# Nanobody substitutions against a Roseivivax dihydroxy-acid dehydratase

A protein surface that mixes hydrophobic side chains with charged ones poses a double problem. A binder has to cover the greasy parts without stripping water from charges that it cannot pair. This site on dihydroxy-acid dehydratase from Roseivivax posed that problem for a nanobody.

Target sequence, possibly a single domain: MQSPRAYLCAGAAIAALSLAGCEVTPDGDLVPNRGFLAGFNSPGSEGGNAALAQPDASRALVEAVEIAGGDVIVAGPFGYCVDPTTVKSGRSRGFVVLASCNILSNGAAGSAVPPALITVTVGPKEQRVAQPDAATLAQLAEAPLLEARDQDGLALAYLGTGGDALFDGGDPSYWRGAFLLGNRLIGLAIYAPAESGIEDRDGARLLQETFAKIRDASPDPARPVSAGGGEGSNG

Starting nanobody: QLQLVESGGGLVQAGGSMRLSCAASGSFGNSMMGWHRQAPGKQRELVAAIYSVFTKYDDSVKGRFTISRDNTKNTVYLQMNSLKVEDTAVYYCARFQMADEEADYWGQGTQVTVSS

Structure prediction before any mutation:
Amino acid sequence: MQSPRAYLCAGAAIAALSLAGCEVTPDGDLVPNRGFLAGFNSPGSEGGNAALAQPDASRALVEAVEIAGGDVIVAGPFGYCVDPTTVKSGRSRGFVVLASCNILSNGAAGSAVPPALITVTVGPKEQRVAQPDAATLAQLAEAPLLEARDQDGLALAYLGTGGDALFDGGDPSYWRGAFLLGNRLIGLAIYAPAESGIEDRDGARLLQETFAKIRDASPDPARPVSAGGGEGSNG
Amino acid sequence: QLQLVESGGGLVQAGGSMRLSCAASGSFGNSMMGWHRQAPGKQRELVAAIYSVFTKYDDSVKGRFTISRDNTKNTVYLQMNSLKVEDTAVYYCARFQMADEEADYWGQGTQVTVSS
Repeated sequence: MQSPRAYLCAGAAIAALSLAGCEVTPDGDLVPNRGFLAGFNSPGSEGGNAALAQPDASRALVEAVEIAGGDVIVAGPFGYCVDPTTVKSGRSRGFVVLASCNILSNGAAGSAVPPALITVTVGPKEQRVAQPDAATLAQLAEAPLLEARDQDGLALAYLGTGGDALFDGGDPSYWRGAFLLGNRLIGLAIYAPAESGIEDRDGARLLQETFAKIRDASPDPARPVSAGGGEGSNG
Repeated sequence: QLQLVESGGGLVQAGGSMRLSCAASGSFGNSMMGWHRQAPGKQRELVAAIYSVFTKYDDSVKGRFTISRDNTKNTVYLQMNSLKVEDTAVYYCARFQMADEEADYWGQGTQVTVSS
């Protein structure tokens, strides 16, 4: 099996500076460069049967956020919200964490959903960027590929290592995804507790839903502009 | 502008306990907070981090140190138990941007010295 060169991250000279919103760590991960912050524990896993604090009704839930000047709208699956404290949005790239709305509001709002964290990395606009496949994601992550699902413009890779790098007690096996939107590479990853079974049971589905939400919410240059206050609609 | 002030450091005998506090001048919400340490002649290293209810510890302190936060007091804590001489360092509190792992605010540090 040939190792694809990092064409995901080396498309243009600008891509070398930002690597399409994903950075390849010395370990080959396709996440923001997070080596020293590896390992978030979810509540109830490793010595962390940390009950959520009392509900904090002052926390407003954020269901979607504009990234890269509105070129990309990030939203999560049902029951997952944007954590606004994690949002980084520059002119060319961005990063967002999606988490259970219920956990983010300390139980005040949101439906019960698996307690996973979904990261979304928005890469810069590139003149040339190729759709990766699951094998490419695994090679860049330097992780065993346990399962591949390449469908409808979304590459999904179930990786055997790396999922516990962000928080203690995380499942070392985890799903990553990648897709193109408007000449940008969008990276996805889901992190969950090792004993939860969430990665195996729900991980691919949650990333598929995240992909669909982002695609449907974001502007598509090929789509006609809505006629509500604009142009082109028959009426 | 967020300011971070550490306290609670000092001299302690090996096997002892100590709690560090990091008081913030304003709310840090669910922001990622962490403790780093730097021993003389060594590079700064992450000791513990907390994001919302999620935590991460360096392997050398797992089971001995506990990071926690109290958002009503705008304070992050590091409870250090079973201290060892190699825990001797200046301990820094920081707030991080998760996206690039760069701290946007650092405290001035508090010295912890563990004697044998």

All structures and outcomes here were computed, and none was confirmed by experiment. Residues are numbered sequentially along each chain, without an antibody numbering scheme. Each mutant was compared with the current lead, the best design up to that point.

## Lys56Phe

Lys56, in the binder's CDR2 loop, only grazed target Ala165, Leu166 and Asp168. With phenylalanine there, the mutant was predicted to bind worse and was set aside. It could not be placed reliably on the target, so no contacts explained the loss.

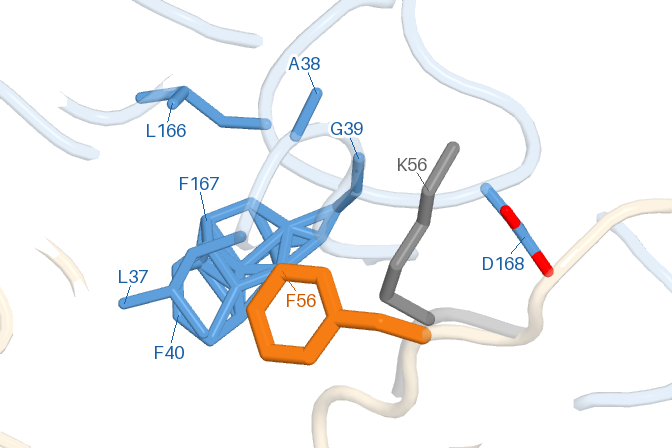
Lys56Phe is laid onto the earlier pose, with the old side chain gray, the new one orange and target residues, including Leu166, Phe167 and Asp168, blue. Only one of the repeated predictions is pictured each time, with dashes for its possible hydrogen bonds; some don't hold up in repeat predictions, and the text doesn't count them.

## Lys56Tyr

The same lightly engaged lysine was next replaced by tyrosine. This mutant was inferior by the score, and the starting design stayed in the lead. Its placement was also uncertain. Both rings removed a flexible, positive side chain near target Asp168, which may have been the shared cost.

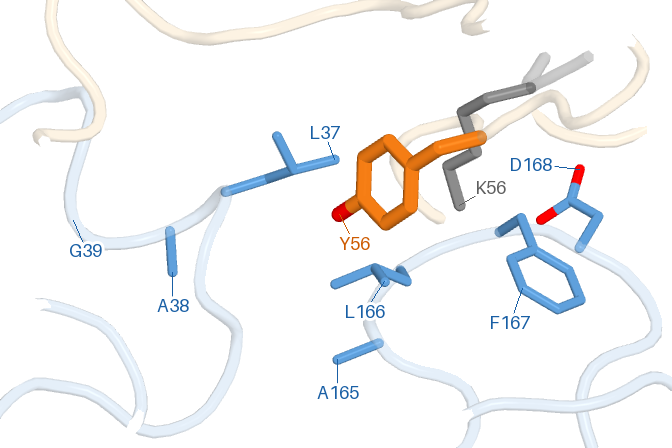
Lys56Tyr is shown near target Ala165, Leu166, Phe167 and Asp168.

## Met98Gly

Met98 in CDR3, which lay against the target's strand residues Phe95 and Val97, was changed to glycine. The substitution was predicted to be severely damaging, so methionine stayed. No dependable pose emerged, but deleting the side chain plausibly removed hydrophobic packing and loosened the loop.

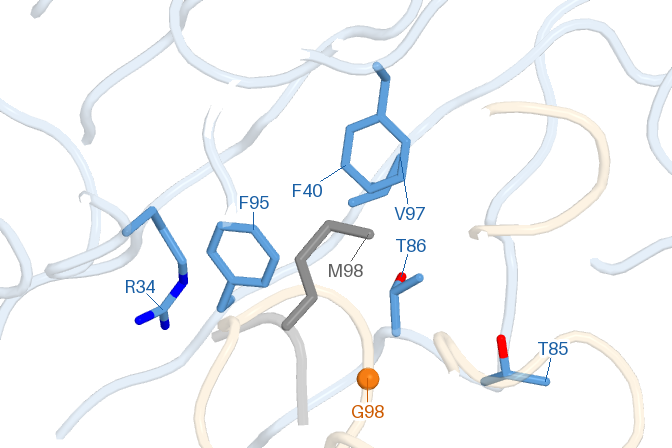
Met98Gly is laid onto the earlier pose beside target Thr86, Phe95 and Val97.

## Glu101Phe

Glu101 in CDR3 had no consistent partner on the target. Its phenylalanine mutant was predicted to bind better and became the current lead. In a shifted pose, the ring met target Leu166, and binder Met98 gained contact with target Thr86. A nonpolar ring probably suited the leucine better than a carboxylate, which is costly to take out of water.

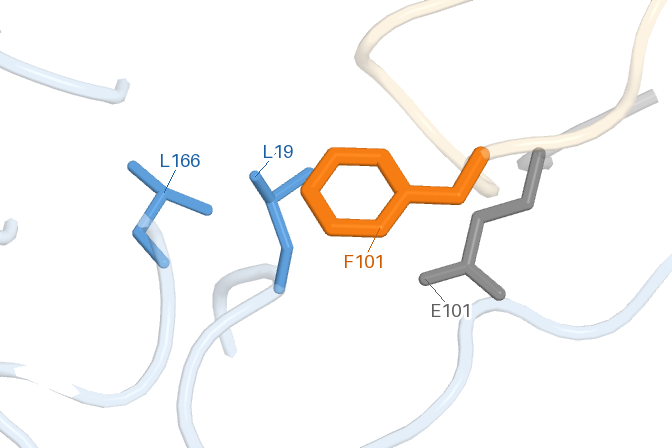
Glu101Phe is shown with target Leu19 and Leu166, the old binder laid onto the new pose.

## Ala99Lys

Ala99 in CDR3 rested on target Phe95 and was exchanged for lysine. Predicted binding worsened, and alanine was retained. The lysine touched target Asn41 as well as Phe95, while the pose moved and binder Lys56 gained a hydrogen bond to the backbone of target Ala165. These added contacts did not explain the decline, though a positive charge near target Lys88 may have been unfavorable.

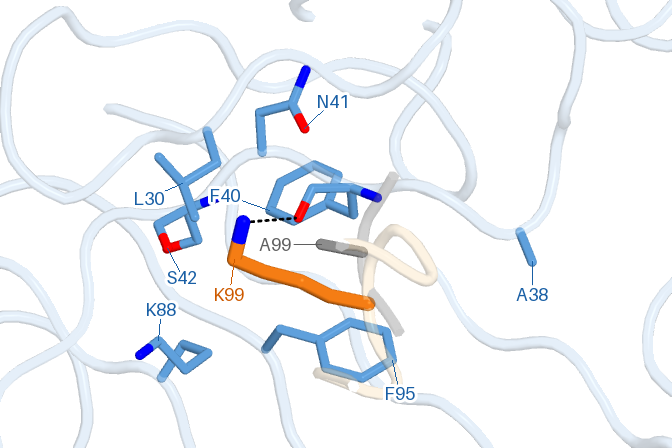
Ala99Lys is shown among target Asn41, Lys88 and Phe95.

## Lys56Met

In the current lead, binder Lys56 lay against target Phe167 and formed a salt bridge with Asp168. Substituting methionine gave a mutant that was inferior by the score and was dropped. Methionine kept the Phe167 contact in a shifted pose but could not form the salt bridge. Loss of the positive charge was therefore a plausible reason common to phenylalanine, tyrosine and methionine.

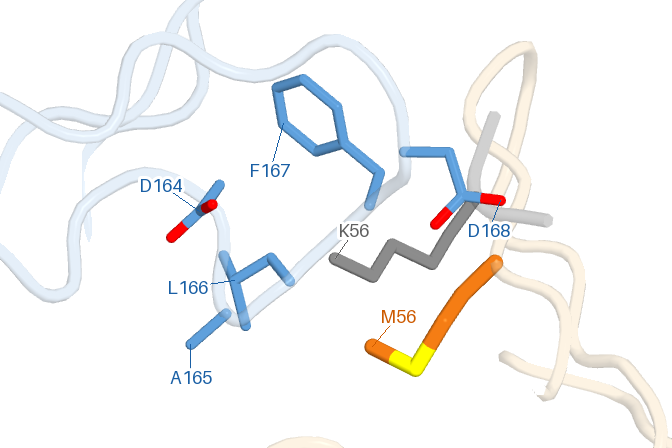
Lys56Met is shown beside the target stretch from Asp164 to Asp168.

## Phe96Ile

Phe96 in CDR3, which made no lasting contact with the target, became isoleucine. The substitution was predicted to be advantageous and was carried forward with Glu101Phe. Isoleucine had no regular target partner either, so direct contacts offered no explanation. The pose did move, perhaps because the smaller, branched side chain changed how CDR3 sat.

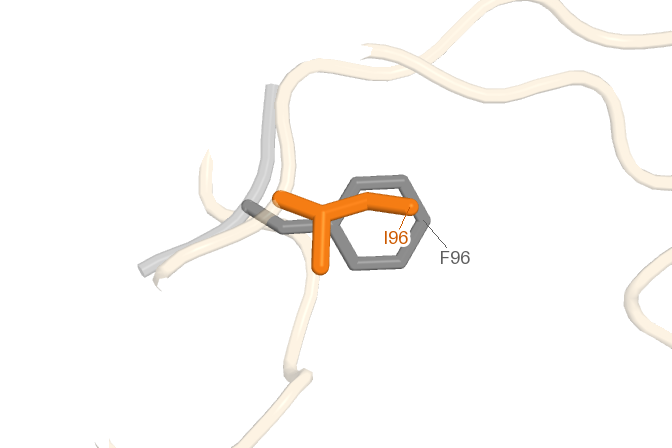
Phe96Ile is shown with no target residue close enough to be drawn.

## Ser52Leu

Ser52 in CDR2 just brushed target Ile103 before it was replaced by leucine. Superior by the score, this mutant took over as the current lead. Leucine nestled against Ile103 and Leu104 on a target helix, probably covering nonpolar surface that serine was too short and polar to use. That apparently outweighed the contacts lost as the pose adjusted: binder Val53 with target Pro115, and binder Phe54 with target Ala192.

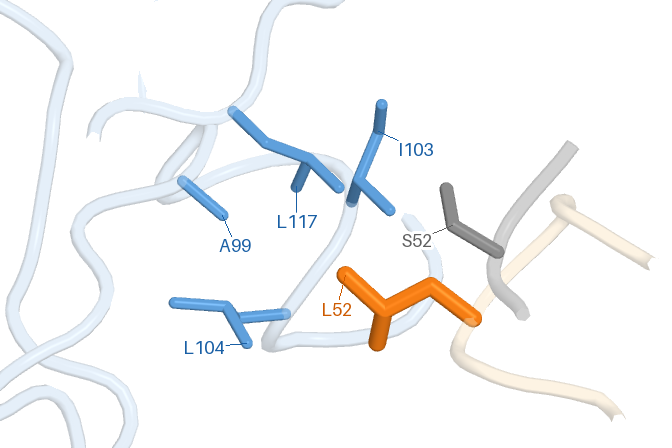
Ser52Leu is shown with target Ala99, Ile103, Leu104 and Leu117.

## Met98Glu

Binder Met98, now resting on target Thr86 and Val97, was changed to glutamate. The mutant was predicted to bind far worse and was discarded. Glutamate kept Thr86 but lost Val97. As the pose shifted, binder Met32 and Tyr51 both came away from target Phe167, and binder Lys56 stopped packing against target Asp168. A charge beside the hydrophobic strand likely unsettled the wider interface.

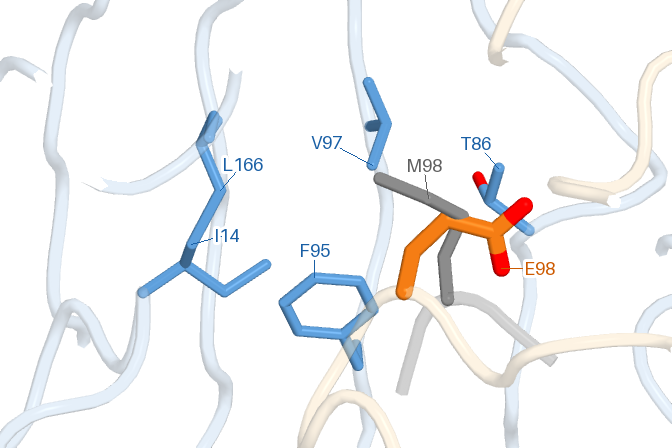
Met98Glu is shown near target Thr86, Phe95 and Val97.

## Met32Tyr

Met32 in CDR1 leaned on target Phe167. Tyrosine in its place was predicted to be damaging, leaving the lead unchanged. The new ring only skimmed target Leu166, and binder Tyr51 and Lys56 both lost Phe167 in the shifted pose. A bulky, rigid ring may have been unable to fit where methionine could bend.

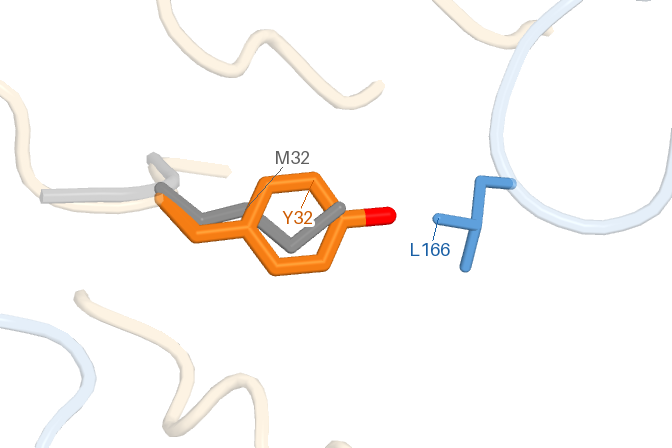
Met32Tyr is shown with target Leu166, the old binder laid onto the new pose.

## Gln97Leu

Gln97 in CDR3, which touched target Lys88, was swapped for leucine. The substitution was predicted to be tolerated, with essentially no change, and was not adopted. Leucine had no persistent target contact, but the pose moved. Binder Asn30 gained a hydrogen bond to target Arg59, binder Lys56 reached target Leu37, and binder Asp100 formed a salt bridge with target Lys88. Gains and losses may have cancelled.

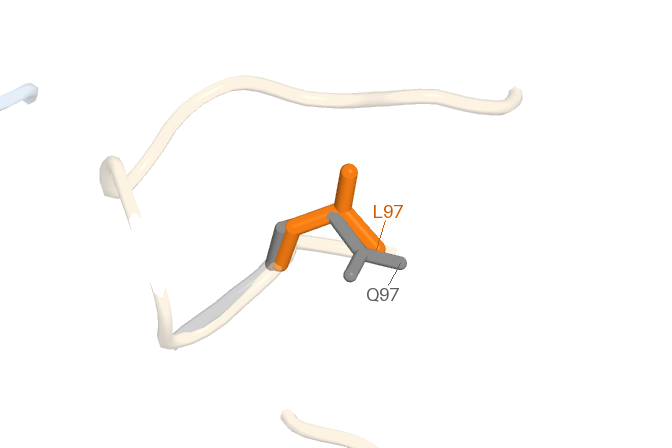
Gln97Leu is shown with the old binder laid onto the new pose and no target residue near enough to draw.

## Met98Pro

Proline was then tried in place of binder Met98, the partner of target Thr86 and Val97. The result was inferior by the score, and methionine remained. The nanobody took a different pose, in which proline touched Thr86 but not Val97. Like glycine and glutamate, proline lacked the long nonpolar side chain that this position seemed to need.

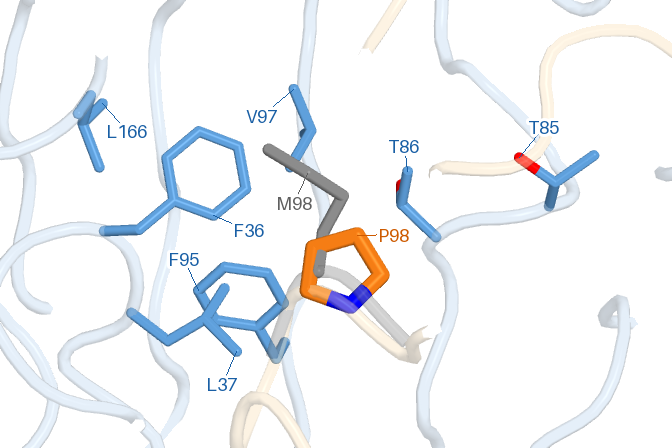
Met98Pro is shown with target Thr85, Thr86, Phe95 and Val97.

## Met32Ile

Binder Met32, still against target Phe167, was replaced by isoleucine. Predicted binding fell sharply, and the lead held. Isoleucine found no stable partner, and the shifted pose lost the packing of binder Tyr51, Lys56 and Gln97 against target Phe167, Asp168 and Lys88, respectively. Together with the tyrosine result, this suggested that methionine's unbranched reach mattered more than hydrophobicity alone.

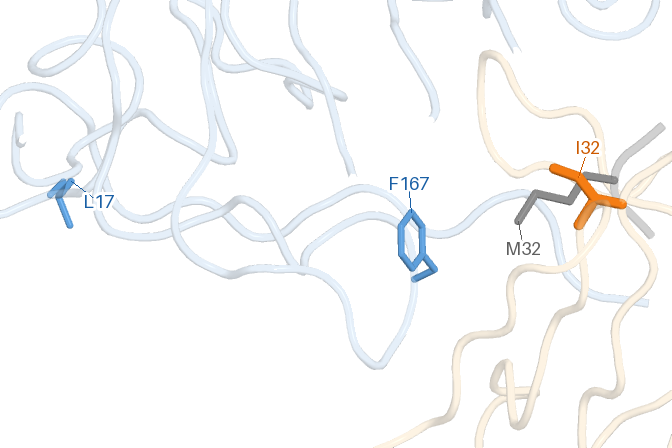
Met32Ile is shown with target Leu17 and Phe167.

## Phe101Pro

Binder Phe101, by now in contact with target Leu17, Ser18, Leu19 and Leu166, was changed to proline. This mutant was predicted to bind worse and was not kept. It adopted another pose, with proline against target Phe36. Proline was probably too small to span the leucines, and it may also have bent the loop.

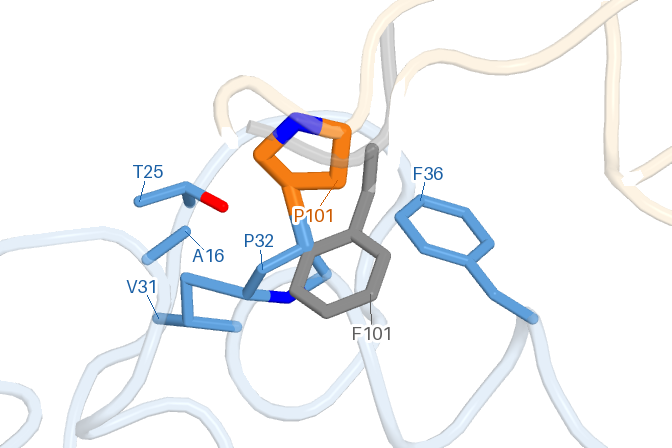
Phe101Pro is shown near target Val31, Pro32 and Phe36, the old binder laid onto the new pose.

## Ser52Leu, Phe96Ile and Glu101Phe together

The best design carried these three substitutions. It was far superior to the start by the score, and its interface was modelled with confidence.

Final nanobody: QLQLVESGGGLVQAGGSMRLSCAASGSFGNSMMGWHRQAPGKQRELVAAIYLVFTKYDDSVKGRFTISRDNTKNTVYLQMNSLKVEDTAVYYCARIQMADFEADYWGQGTQVTVSS

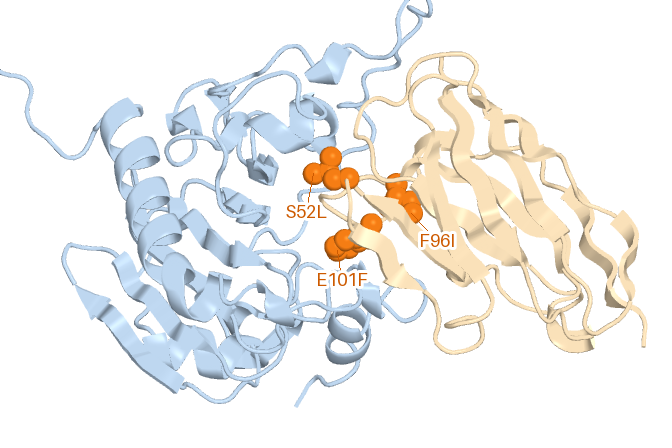
The final complex is shown with the target pale blue, the binder pale orange and the Ser52Leu, Phe96Ile and Glu101Phe side chains as orange spheres.

## What the predictions favored

The predictions favored nonpolar binder side chains matched in shape to their partners: leucine at 52 against target Ile103 and Leu104, phenylalanine at 101 across the target's loop leucines, and flexible methionines at 32 and 98 reaching target Phe167 and Val97, respectively. Isoleucine was preferred to phenylalanine at binder position 96, apparently indirectly.

Polar contacts accompanied this packing. Target Asp168 formed salt bridges with binder Lys56 and Lys62 and hydrogen bonds with the backbones of binder Thr55 and Tyr57. Binder Tyr51 hydrogen-bonded to target Asp83 and, with binder Phe54, covered target Leu117 and Phe167. Of these binder residues only Lys56 was varied, so the roles of the others rested on modelled contacts alone.

By these predictions, a binder should avoid losing the positive charge at 56, putting an aromatic or branched residue at 32, shortening or charging the side chain at 98, replacing the small alanine at 99 with lysine, or placing proline at 101.